Antibody Substitutions Against Kurthia Isochorismatase

The target is isochorismatase from Kurthia, possibly one domain of it: MTKEQFLAVMDDFVDGAIGEVALDESLQYVGVDSMRMMMAVEAFRASGSDVTFVELVRNPTLAAWMERIVK
The starting antibody, with heavy-chain residues marked H:, light-chain residues marked L:, and numbering sequential along each chain: VH: QVQLVQSGAEVKKPGASVKLSCKASGFTLDEYKISWVRQAPGQGLEWMGEIIPRFDTANYAQKFQGRVTITADTSTSTAYMELSSLRSEDTAVYYCARLRAGGPPKGRPSPEEYSASWGQGTLVTVSS VL: DIQMTQSPSSLSASVGDKVTITCHASQGSRYKLAWYQQKPGKAPKPLIYAADKLQSGVPSRFSGGGSGADYTLTISSLQPEDFATYYCQQKYGGTYTFGQGTKVEIK

This is the structural model for those sequences.
């Protein structure tokens, strides 16, 4: 998954715009609850990622998710 | 006081390129994204793509992939859209916009700072 | 590709009528769904964000609703200044998609 694809998916689910999200802040502060995380996992997997929900819940930041998902 | 001011109208021949500008004021271009949306005469709105300046990334609608390039210069608070290989079907008003369909993050300012903002539009006419 | 289909494509109504416009999304969510008003020669004006939130400065006769695949814009009592074309818009699946528009004409 490219950086562009990752950011496009995240922009669907964060409150505000993805450019407003700090890399190390909890995604929960920008509205990404368990429901949105599950929807995001589904979207990431539809784009060819092997990421799991458990991996994302462990470290719910833009930086951690980008590192795990972006090639 | 959010404003998007676009460059002036263009007349082009088929096969040429056009590069439009969109100067932003009243917000930090780094923290947001700018979309380009066009509207052919008598037609609906069509999203072309966006730039996310903070991440230096652009996304394009599939229809325009390969013909459109969207860039930003944060030092001048200006976004650009270049469309190549122009055809008569590309005759349209081209808008830059800060599109906002969702709510603000927690603790953010008033709804007016979170409303969508559109430029005035730039007419591009493509004729032989 | 995500499709946004508005119904109706046009309508005629009298001042004072209740008007409802629907928007069907082939895929989507309410988180990033908006409604716009556009008058001839002007840029679109935002009315509704997040499916049901009224933009500041927009008259309270405008309201939004729906979730999942189906969304509505309602004008409770149509006014002469509401003669315009209305668009739904969604950010989902990495792209923005507009409905084809609904032209509202005053009888």
């Amino acid at each position: 998954m490219t950086k562009e694809q990752f950011l496009a998916v995240m922009d669907d689910f964060v409150d505000g715009a993805i450019g407003e999200v700090a890399l190390d802040e909890s995604l929960q502060y920008v509205g990404v609850d368990s429901m949105r995380m599950m929807m995001a996992v589904e979207a990431f997997r539809a784009s060819g990622s092997d990421v799991t929900f458990v991996e994302l819940v462990r470290n719910p930041t833009l930086a951690a998710w980008m590192e795990r998902i972006v090639k | 006081q959010v404003q998007l001011v676009q460059s002036g109208a263009e007349v082009k021949k088929p096969g040429a390129s056009v590069k439009l500008s969109c100067k932003a004021s009243g917000f930090t271009l780094d923290e947001y994204k700018i979309s380009w949306v066009r509207q052919a005469p008598g037609q609906g709105l069509e999203w072309m793509g966006e730039i996310i300046p903070r991440f230096d990334t652009a996304n394009y609608a599939q229809k325009f992939q390969g013909r459109v390039t969207i860039t930003a210069d944060t030092s001048t608070s200006t976004a650009y859209m270049e469309l190549s290989s122009l055809r008569s079907e590309d005759t349209a008003v081209y808008y830059c916009a800060r599109l906002r369909a969702g709510g603000p993050p927690k603790g953010r300012p008033s709804p007016e700072e979170y409303s969508a903002s559109w430029g005035q539009g730039t007419l591009v006419t493509v004729s032989s | 590709d995500i499709q946004m289909t508005q119904s109706p494509s046009s309508l005629s109504a009298s001042v004072g009528d209740k008007v409802t416009i629907t928007c069907h999304a082939s895929q989507g969510s309410r988180y990033k769904l908006a409604w716009y008003q556009q008058k001839p020669g002007k840029a679109p004006k935002p009315l509704i964000y997040a499916a049901d939130k009224l933009q500041s400065g927009v008259p309270s006769r405008f309201s939004g609703g729906g979730s999942g695949a189906d969304y509505t814009l309602t004008i409770s009592s149509l006014q002469p200044e509401d003669f315009a074309t209305y668009y739904c818009q969604q950010k989902y699946g990495g792209t923005y998609t507009f409905g084809q528009g609904t032209k509202v004409e005053i009888k």
None of these antibodies has been made or tested; the structures are computed models, and every effect on binding is a prediction.

1. Q: Four heavy-chain substitutions come together: H:Glu31→Ser and H:Lys33→Gln in CDR-H1, H:Ile52→Tyr in CDR-H2, and H:Ala101→Ser in CDR-H3. What happens to binding?
A: This mutant is a better predicted binder than the start and becomes the incumbent. H:Glu31 shares a backbone-to-backbone hydrogen bond with the target's Glu20; H:Ser31 only grazes Gly19 and Glu20. H:Lys33 gives up a salt bridge with target Asp11, while H:Gln33 hydrogen-bonds to the backbone of Gly19. H:Ile52 touches target Ile18, and H:Tyr52 covers both Ile18 and Leu7, probably because it is larger. Residue H:101 has no steady contact either way. The four changes are not separated, so none can claim the gain.

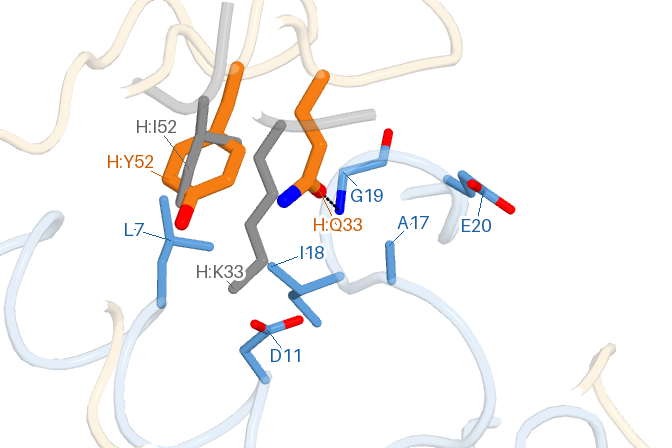
H:Lys33→Gln and H:Ile52→Tyr near target Leu7, Asp11, Ala17, Ile18, Gly19 and Glu20, with old side chains gray, new ones orange and target residues blue. These views use one predicted model apiece and draw its polar contacts as dashes; the description keeps to bonds found in a majority of the models.

2. Q: Two CDR-H3 residues change next, H:Arg100→Lys and H:Tyr114→Asn. Does keeping a positive charge at H:100 keep the interaction intact?
A: The modelled interaction gets much weaker, and the incumbent stays. There, H:Arg100 forms a salt bridge with target Glu20, and H:Tyr114 lightly touches Gly16, Ala17 and Glu20. The mutant has no reliably predicted pose, so its new contacts cannot be read. One plausible factor is that asparagine lacks tyrosine's aromatic ring, but the pair is untested separately.

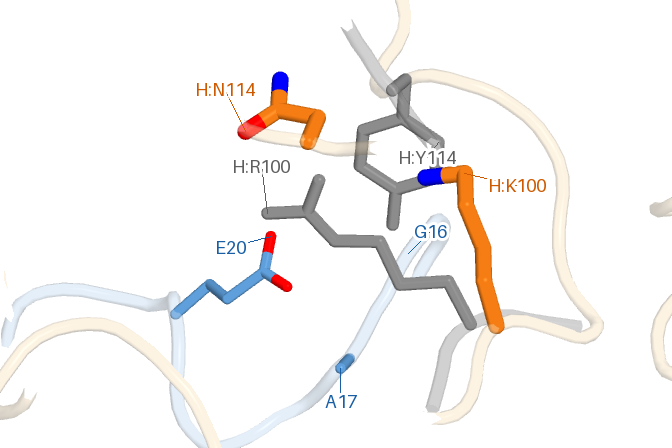
H:Tyr114→Asn and H:Arg100→Lys, laid onto the earlier design's pose, near target Gly16, Ala17 and Glu20.

3. Q: On the light chain, L:Tyr31→Val in CDR-L1 joins L:Lys91→Asn in CDR-L3. How does the interface respond?
A: It deteriorates severely in the model, so the incumbent is kept. L:Tyr31 has only a slight contact with target Arg36, whereas L:Lys91 lies against target Asp11 and forms a salt bridge with it. No dependable pose emerges for the mutant. Asparagine carries no charge to pair with Asp11, which may contribute, though the effect belongs to both substitutions.

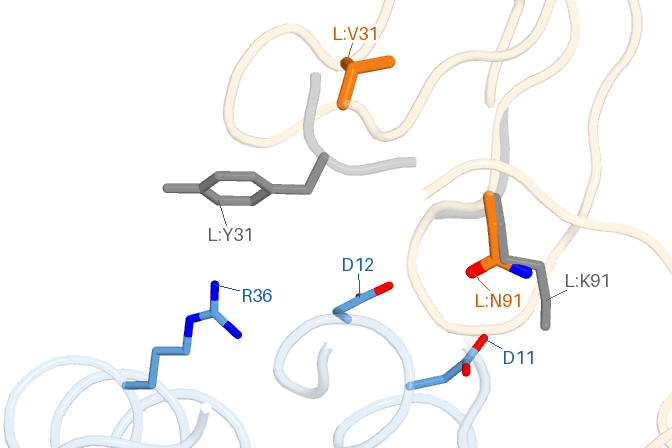
L:Lys91→Asn and L:Tyr31→Val, laid onto the earlier design's pose, near target Asp11, Asp12 and Arg36.

4. Q: What if H:Arg108→Ser in CDR-H3 is combined with L:Gly94→Asp in CDR-L3?
A: The result is a far poorer predicted binder, and the incumbent stands. H:Arg108 hydrogen-bonds to the backbone of target Glu20 and forms a salt bridge with Glu25; H:Ser108 does neither. L:Gly94 brushes Ala8 and Asp12, but L:Asp94 has no lasting contact. The antibody also settles differently on the target, and L:Lys32 loses its salt bridge with Asp11, as L:Tyr92 loses its contact with Asp12. Serine is short and uncharged, so it probably cannot stand in for the arginine; the light-chain change may matter too.

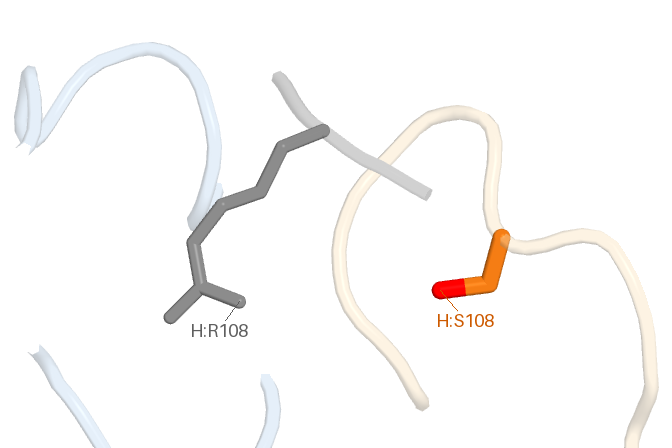
H:Arg108→Ser, with the old binder laid onto the new pose and no target residue close enough to be drawn.

5. Q: Four substitutions span both chains: H:Gln33→Thr in CDR-H1, H:Thr57→Gln in CDR-H2, H:Arg100→Tyr in CDR-H3 and L:Gly94→Tyr in CDR-L3. Can new contacts make up for the old ones?
A: Not in the model: the interface deteriorates greatly, and the incumbent remains. H:Thr33 hydrogen-bonds to target Glu20 through its backbone, replacing the glutamine side chain's bond to the backbone of Gly19. H:Gln57 keeps Leu7 but drops Glu4, and L:Tyr94 merely brushes Asp11. H:Tyr52 gains a hydrogen bond to Asp11, yet H:Gly103 loses its backbone bond to Gly16. Uncharged H:Tyr100 cannot keep the salt bridge with Glu20, a likely part of the cost, although four changes are mixed here.

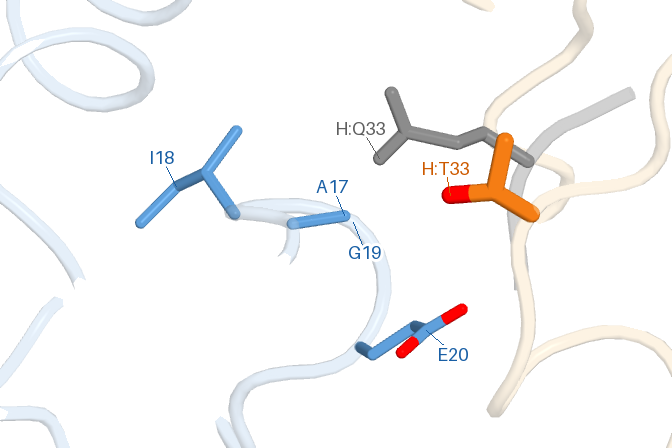
H:Gln33→Thr near target Ala17, Ile18, Gly19 and Glu20.

6. Q: H:Leu29→Ile in CDR-H1 is paired with L:Tyr31→Asn in CDR-L1. Do these two matter?
A: They do: this mutant is a better predicted binder and becomes the new incumbent, carrying both substitutions forward. Residue H:29 has no steady target contact before or after, and L:Asn31 loses the tyrosine's faint touch on target Arg36. Elsewhere, H:Gln33 gains a hydrogen bond to Glu20, but L:Lys32 loses its salt bridge with Asp11 and L:Arg30 comes close to the like-charged Arg36. These mixed contacts do not clearly explain the gain.

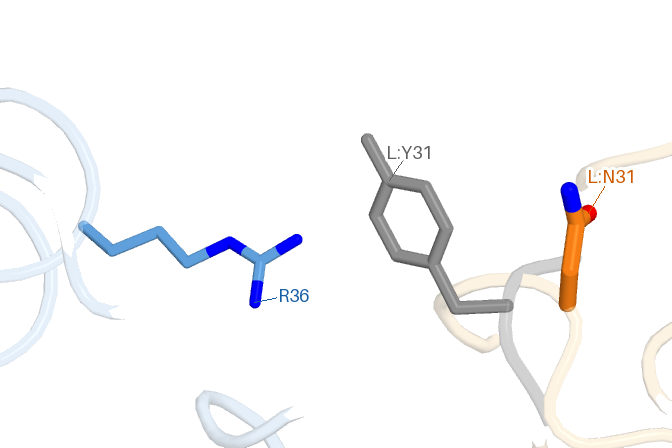
L:Tyr31→Asn near target Arg36.

7. Q: H:Ser31→Asp in CDR-H1, H:Tyr52→Thr and H:Thr57→Pro in CDR-H2, and L:Gly93→Ser in CDR-L3 arrive as a set. What becomes of the interface?
A: The modelled interaction gets far weaker, leaving the incumbent in place. In that design H:Ser31 lightly touches target Gly19 and Glu20, H:Tyr52 covers Leu7, Ile18 and Gly19, H:Thr57 rests on Glu4 and Leu7, and the backbone of L:Gly93 hydrogen-bonds to Asp12. The mutant's pose is too uncertain to compare. Threonine is much smaller than tyrosine and probably covers less of the surface, but four changes share the blame.

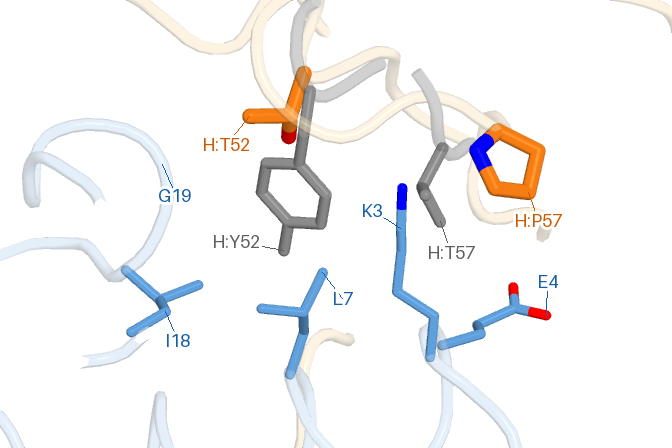
H:Tyr52→Thr and H:Thr57→Pro near target Lys3, Glu4, Leu7, Ile18 and Gly19.

8. Q: H:Thr57→Gln returns, now beside H:Gly107→Pro in CDR-H3. Is a longer side chain at H:57 useful in this company?
A: The mutant is a far poorer predicted binder, and the incumbent holds. H:Gln57 actually keeps target Glu4 and Leu7 and adds Lys3, while H:Pro107 loses the glycine's slight contact with Tyr29. Other losses are H:Gln33's hydrogen bond to Glu20 and H:Arg108's salt bridge with Glu25. Proline is more rigid than glycine and may disturb the loop, though the pair does not prove it.

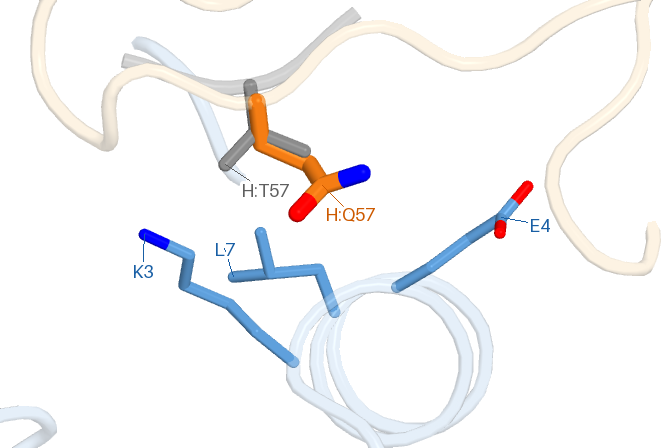
H:Thr57→Gln near target Lys3, Glu4 and Leu7.

9. Q: Two neighbors in CDR-H1 change together, H:Ser31→Leu and H:Tyr32→Lys. Could a lysine do well near an acidic target residue?
A: Here the modelled interface deteriorates sharply, and the incumbent is unchanged. H:Tyr32 rests against target Glu20, but H:Lys32 has no steady contact there, and H:Leu31 loses the serine's light touch on Gly19 and Glu20. The antibody moves to a different placement, and both H:Gln33's bond to Glu20 and H:Arg108's salt bridge with Glu25 disappear. Greasy leucine may be a poor neighbor for charged Glu20, but the two substitutions are not isolated.

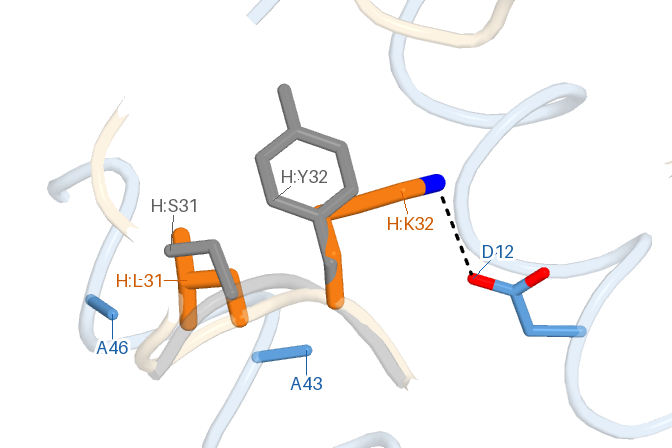
H:Ser31→Leu and H:Tyr32→Lys, with the old binder laid onto the new pose, near target Asp12, Ala43 and Ala46.

10. Q: H:Phe55→His and H:Thr57→Asn in CDR-H2 come with H:Gly107→Arg in CDR-H3 and L:Lys91→Phe in CDR-L3. How well is this tolerated?
A: Very badly, by prediction: binding becomes much weaker, and the incumbent stays. H:Phe55 is central there, covering target Leu7, Ile18, Leu23, Leu62 and Met66 while its backbone hydrogen-bonds to Lys3. H:Thr57 rests on Glu4 and Leu7, H:Gly107 grazes Tyr29, and L:Lys91 pairs with Asp11. No trustworthy pose shows what replaces them. Histidine is more polar than phenylalanine and probably suits that greasy patch less, but any of the four could contribute.

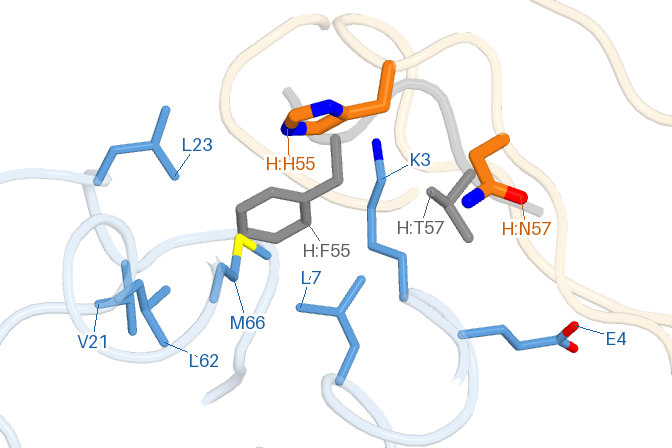
H:Phe55→His and H:Thr57→Asn, laid onto the earlier design's pose, near target Lys3, Glu4, Leu7, Val21, Leu23, Leu62 and Met66.

11. Q: H:Ser31→Glu and H:Gln33→Lys restore two starting residues in CDR-H1, alongside H:Arg54→Ile in CDR-H2 and H:Pro109→Thr in CDR-H3. What follows?
A: A far poorer predicted binder follows, so the incumbent persists. It has H:Gln33 bonded to target Glu20, and H:Arg54 bonded to the backbones of Glu20 and Val21 while resting on Val21 and Ala22. H:Ser31 touches Gly19 and Glu20 only lightly, and H:Pro109 has no steady contact. The mutant lacks a dependable pose. Isoleucine's side chain cannot hydrogen-bond, a likely handicap at H:54, though not an isolated one.

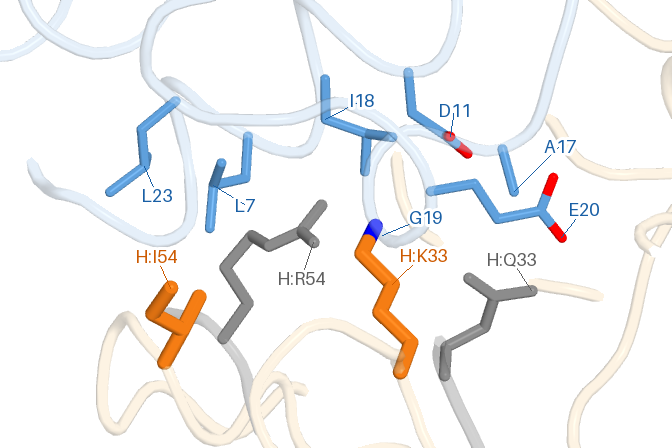
H:Arg54→Ile and H:Gln33→Lys near target Leu7, Asp11, Ala17, Ile18, Gly19, Glu20 and Leu23.

12. Q: H:Tyr114→Arg in CDR-H3 places a positive charge near target Glu20, while L:Arg30→Gln in CDR-L1 removes one near target Arg36. Does rearranging charge help?
A: The modelled interaction becomes far weaker, and the incumbent survives. H:Arg114 does form a salt bridge with Glu20. L:Gln30, however, only skims Asp12, Phe13, Arg36 and Met39, losing the arginine's hydrogen bond to the backbone of Asp12. H:Gln33 and H:Arg54 also lose their bonds to Glu20. Perhaps the added arginine competes with them for that residue; the pairing leaves this unsettled.

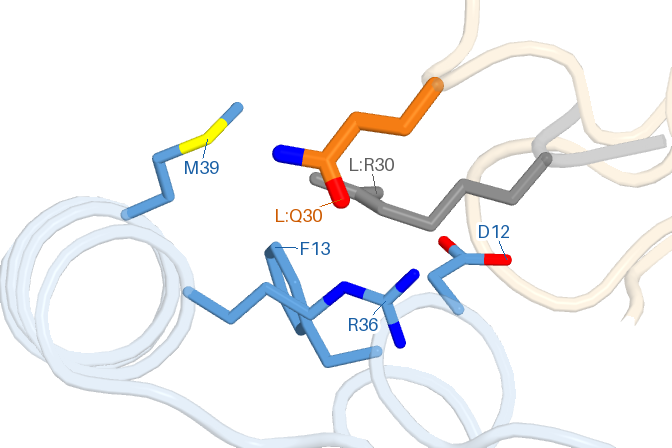
L:Arg30→Gln near target Asp12, Phe13, Arg36 and Met39.

13. Q: H:Tyr32→Asn in CDR-H1 joins H:Arg100→Trp in CDR-H3. Can a small polar residue and a large aromatic one fill these places?
A: The mutant is a poorer predicted binder, and the incumbent remains. H:Asn32 only skims target Gly19 and Glu20, where the tyrosine rests firmly on Glu20. H:Trp100 makes no steady contact, and H:Gln33 loses its hydrogen bond to Glu20. Tryptophan has no charge with which to keep H:Arg100's salt bridge to Glu20, a probable but unisolated cause.

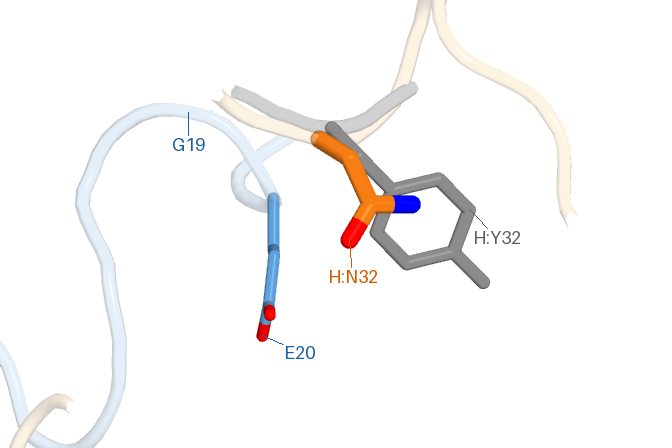
H:Tyr32→Asn near target Gly19 and Glu20.

14. Q: H:Tyr32→Ile in CDR-H1, H:Phe55→Tyr in CDR-H2, and L:Tyr92→Val with L:Gly94→Pro in CDR-L3 form the next set. Which way does the balance tip?
A: Neither way: predicted binding is about level, so the incumbent is retained. H:Ile32 only grazes target Gly19 and Glu20. H:Tyr55 keeps Leu7, Leu23 and the backbone bond to Lys3, gains a side-chain bond to the backbone of Val21, and drops Ile18, Leu62 and Met66. L:Val92 and L:Pro94 have no steady contact, but H:Arg98 gains a salt bridge with Glu20. Gains and losses seem to offset one another.

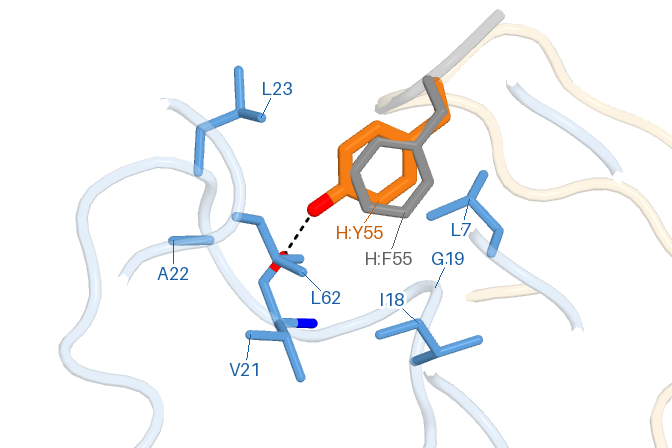
H:Phe55→Tyr near target Leu7, Ile18, Gly19, Val21, Ala22, Leu23 and Leu62.

15. Q: H:Tyr32→His in CDR-H1 is combined with H:Arg54→Lys in CDR-H2. What do these closer replacements do?
A: The modelled interface improves, and both substitutions enter the new incumbent. H:His32 still rests against target Glu20. H:Lys54 keeps its hydrogen bond to the backbone of Val21 and exchanges the one at Glu20 for one at Gly19, while losing the arginine's contact with Val21 and Ala22. Lysine, like arginine, is positively charged and can hydrogen-bond, which may be why the change is accepted; the share of each substitution is unknown.

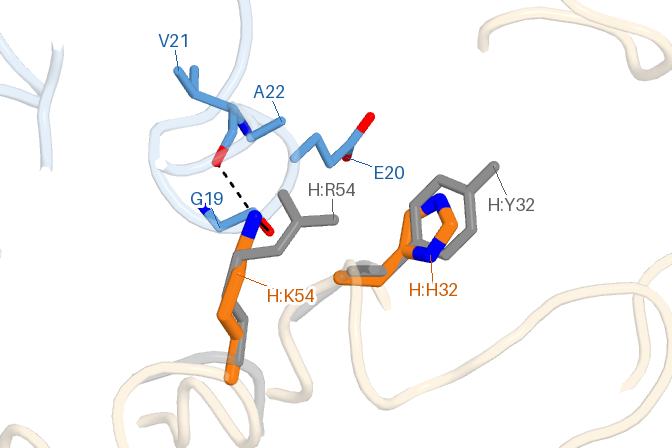
H:Arg54→Lys and H:Tyr32→His near target Gly19, Glu20, Val21 and Ala22.

This last incumbent is the overall best, a far better predicted binder than the start, with a confidently modelled interface: VH: QVQLVQSGAEVKKPGASVKLSCKASGFTIDSHQISWVRQAPGQGLEWMGEIYPKFDTANYAQKFQGRVTITADTSTSTAYMELSSLRSEDTAVYYCARLRSGGPPKGRPSPEEYSASWGQGTLVTVSS VL: DIQMTQSPSSLSASVGDKVTITCHASQGSRNKLAWYQQKPGKAPKPLIYAADKLQSGVPSRFSGGGSGADYTLTISSLQPEDFATYYCQQKYGGTYTFGQGTKVEIK

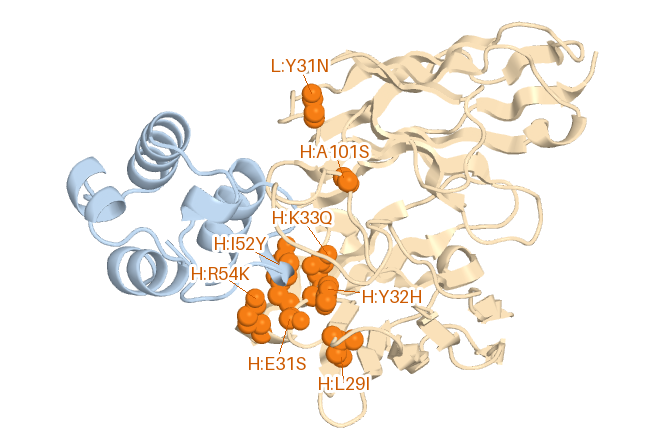
The whole final complex, with the target pale blue, the binder pale orange, and side chains that differ from the start shown as orange spheres.

What does this target want from a binder? The predictions favor a greasy aromatic at H:55, over target Leu7, Leu23, Leu62 and Met66: phenylalanine serves, tyrosine is tolerated in one mixed set, and histidine appears only in a much poorer one. Tyrosine at H:52 suits neighboring Ile18 and Gly19. Around the acidic residues, they favor arginine at H:100 and H:108 for Glu20 and Glu25, and lysine at L:91 for Asp11. H:54 wants a positive, hydrogen-bonding side chain, and glutamine at H:33 can bond to Glu20. At H:32, histidine or tyrosine rests on Glu20, although isoleucine passes in one level mixture.

What is best avoided? The predictions speak against uncharged replacements at H:100, H:108 and L:91, and even lysine at H:100 fails beside another change. Positive charge alone is not enough, as arginine at H:114 shows. Threonine at H:57 and glycine at H:107 are also best left alone, since every set altering them does much worse, for reasons the contacts leave open. Most of these lessons come from combined substitutions, so they are leads to test one at a time.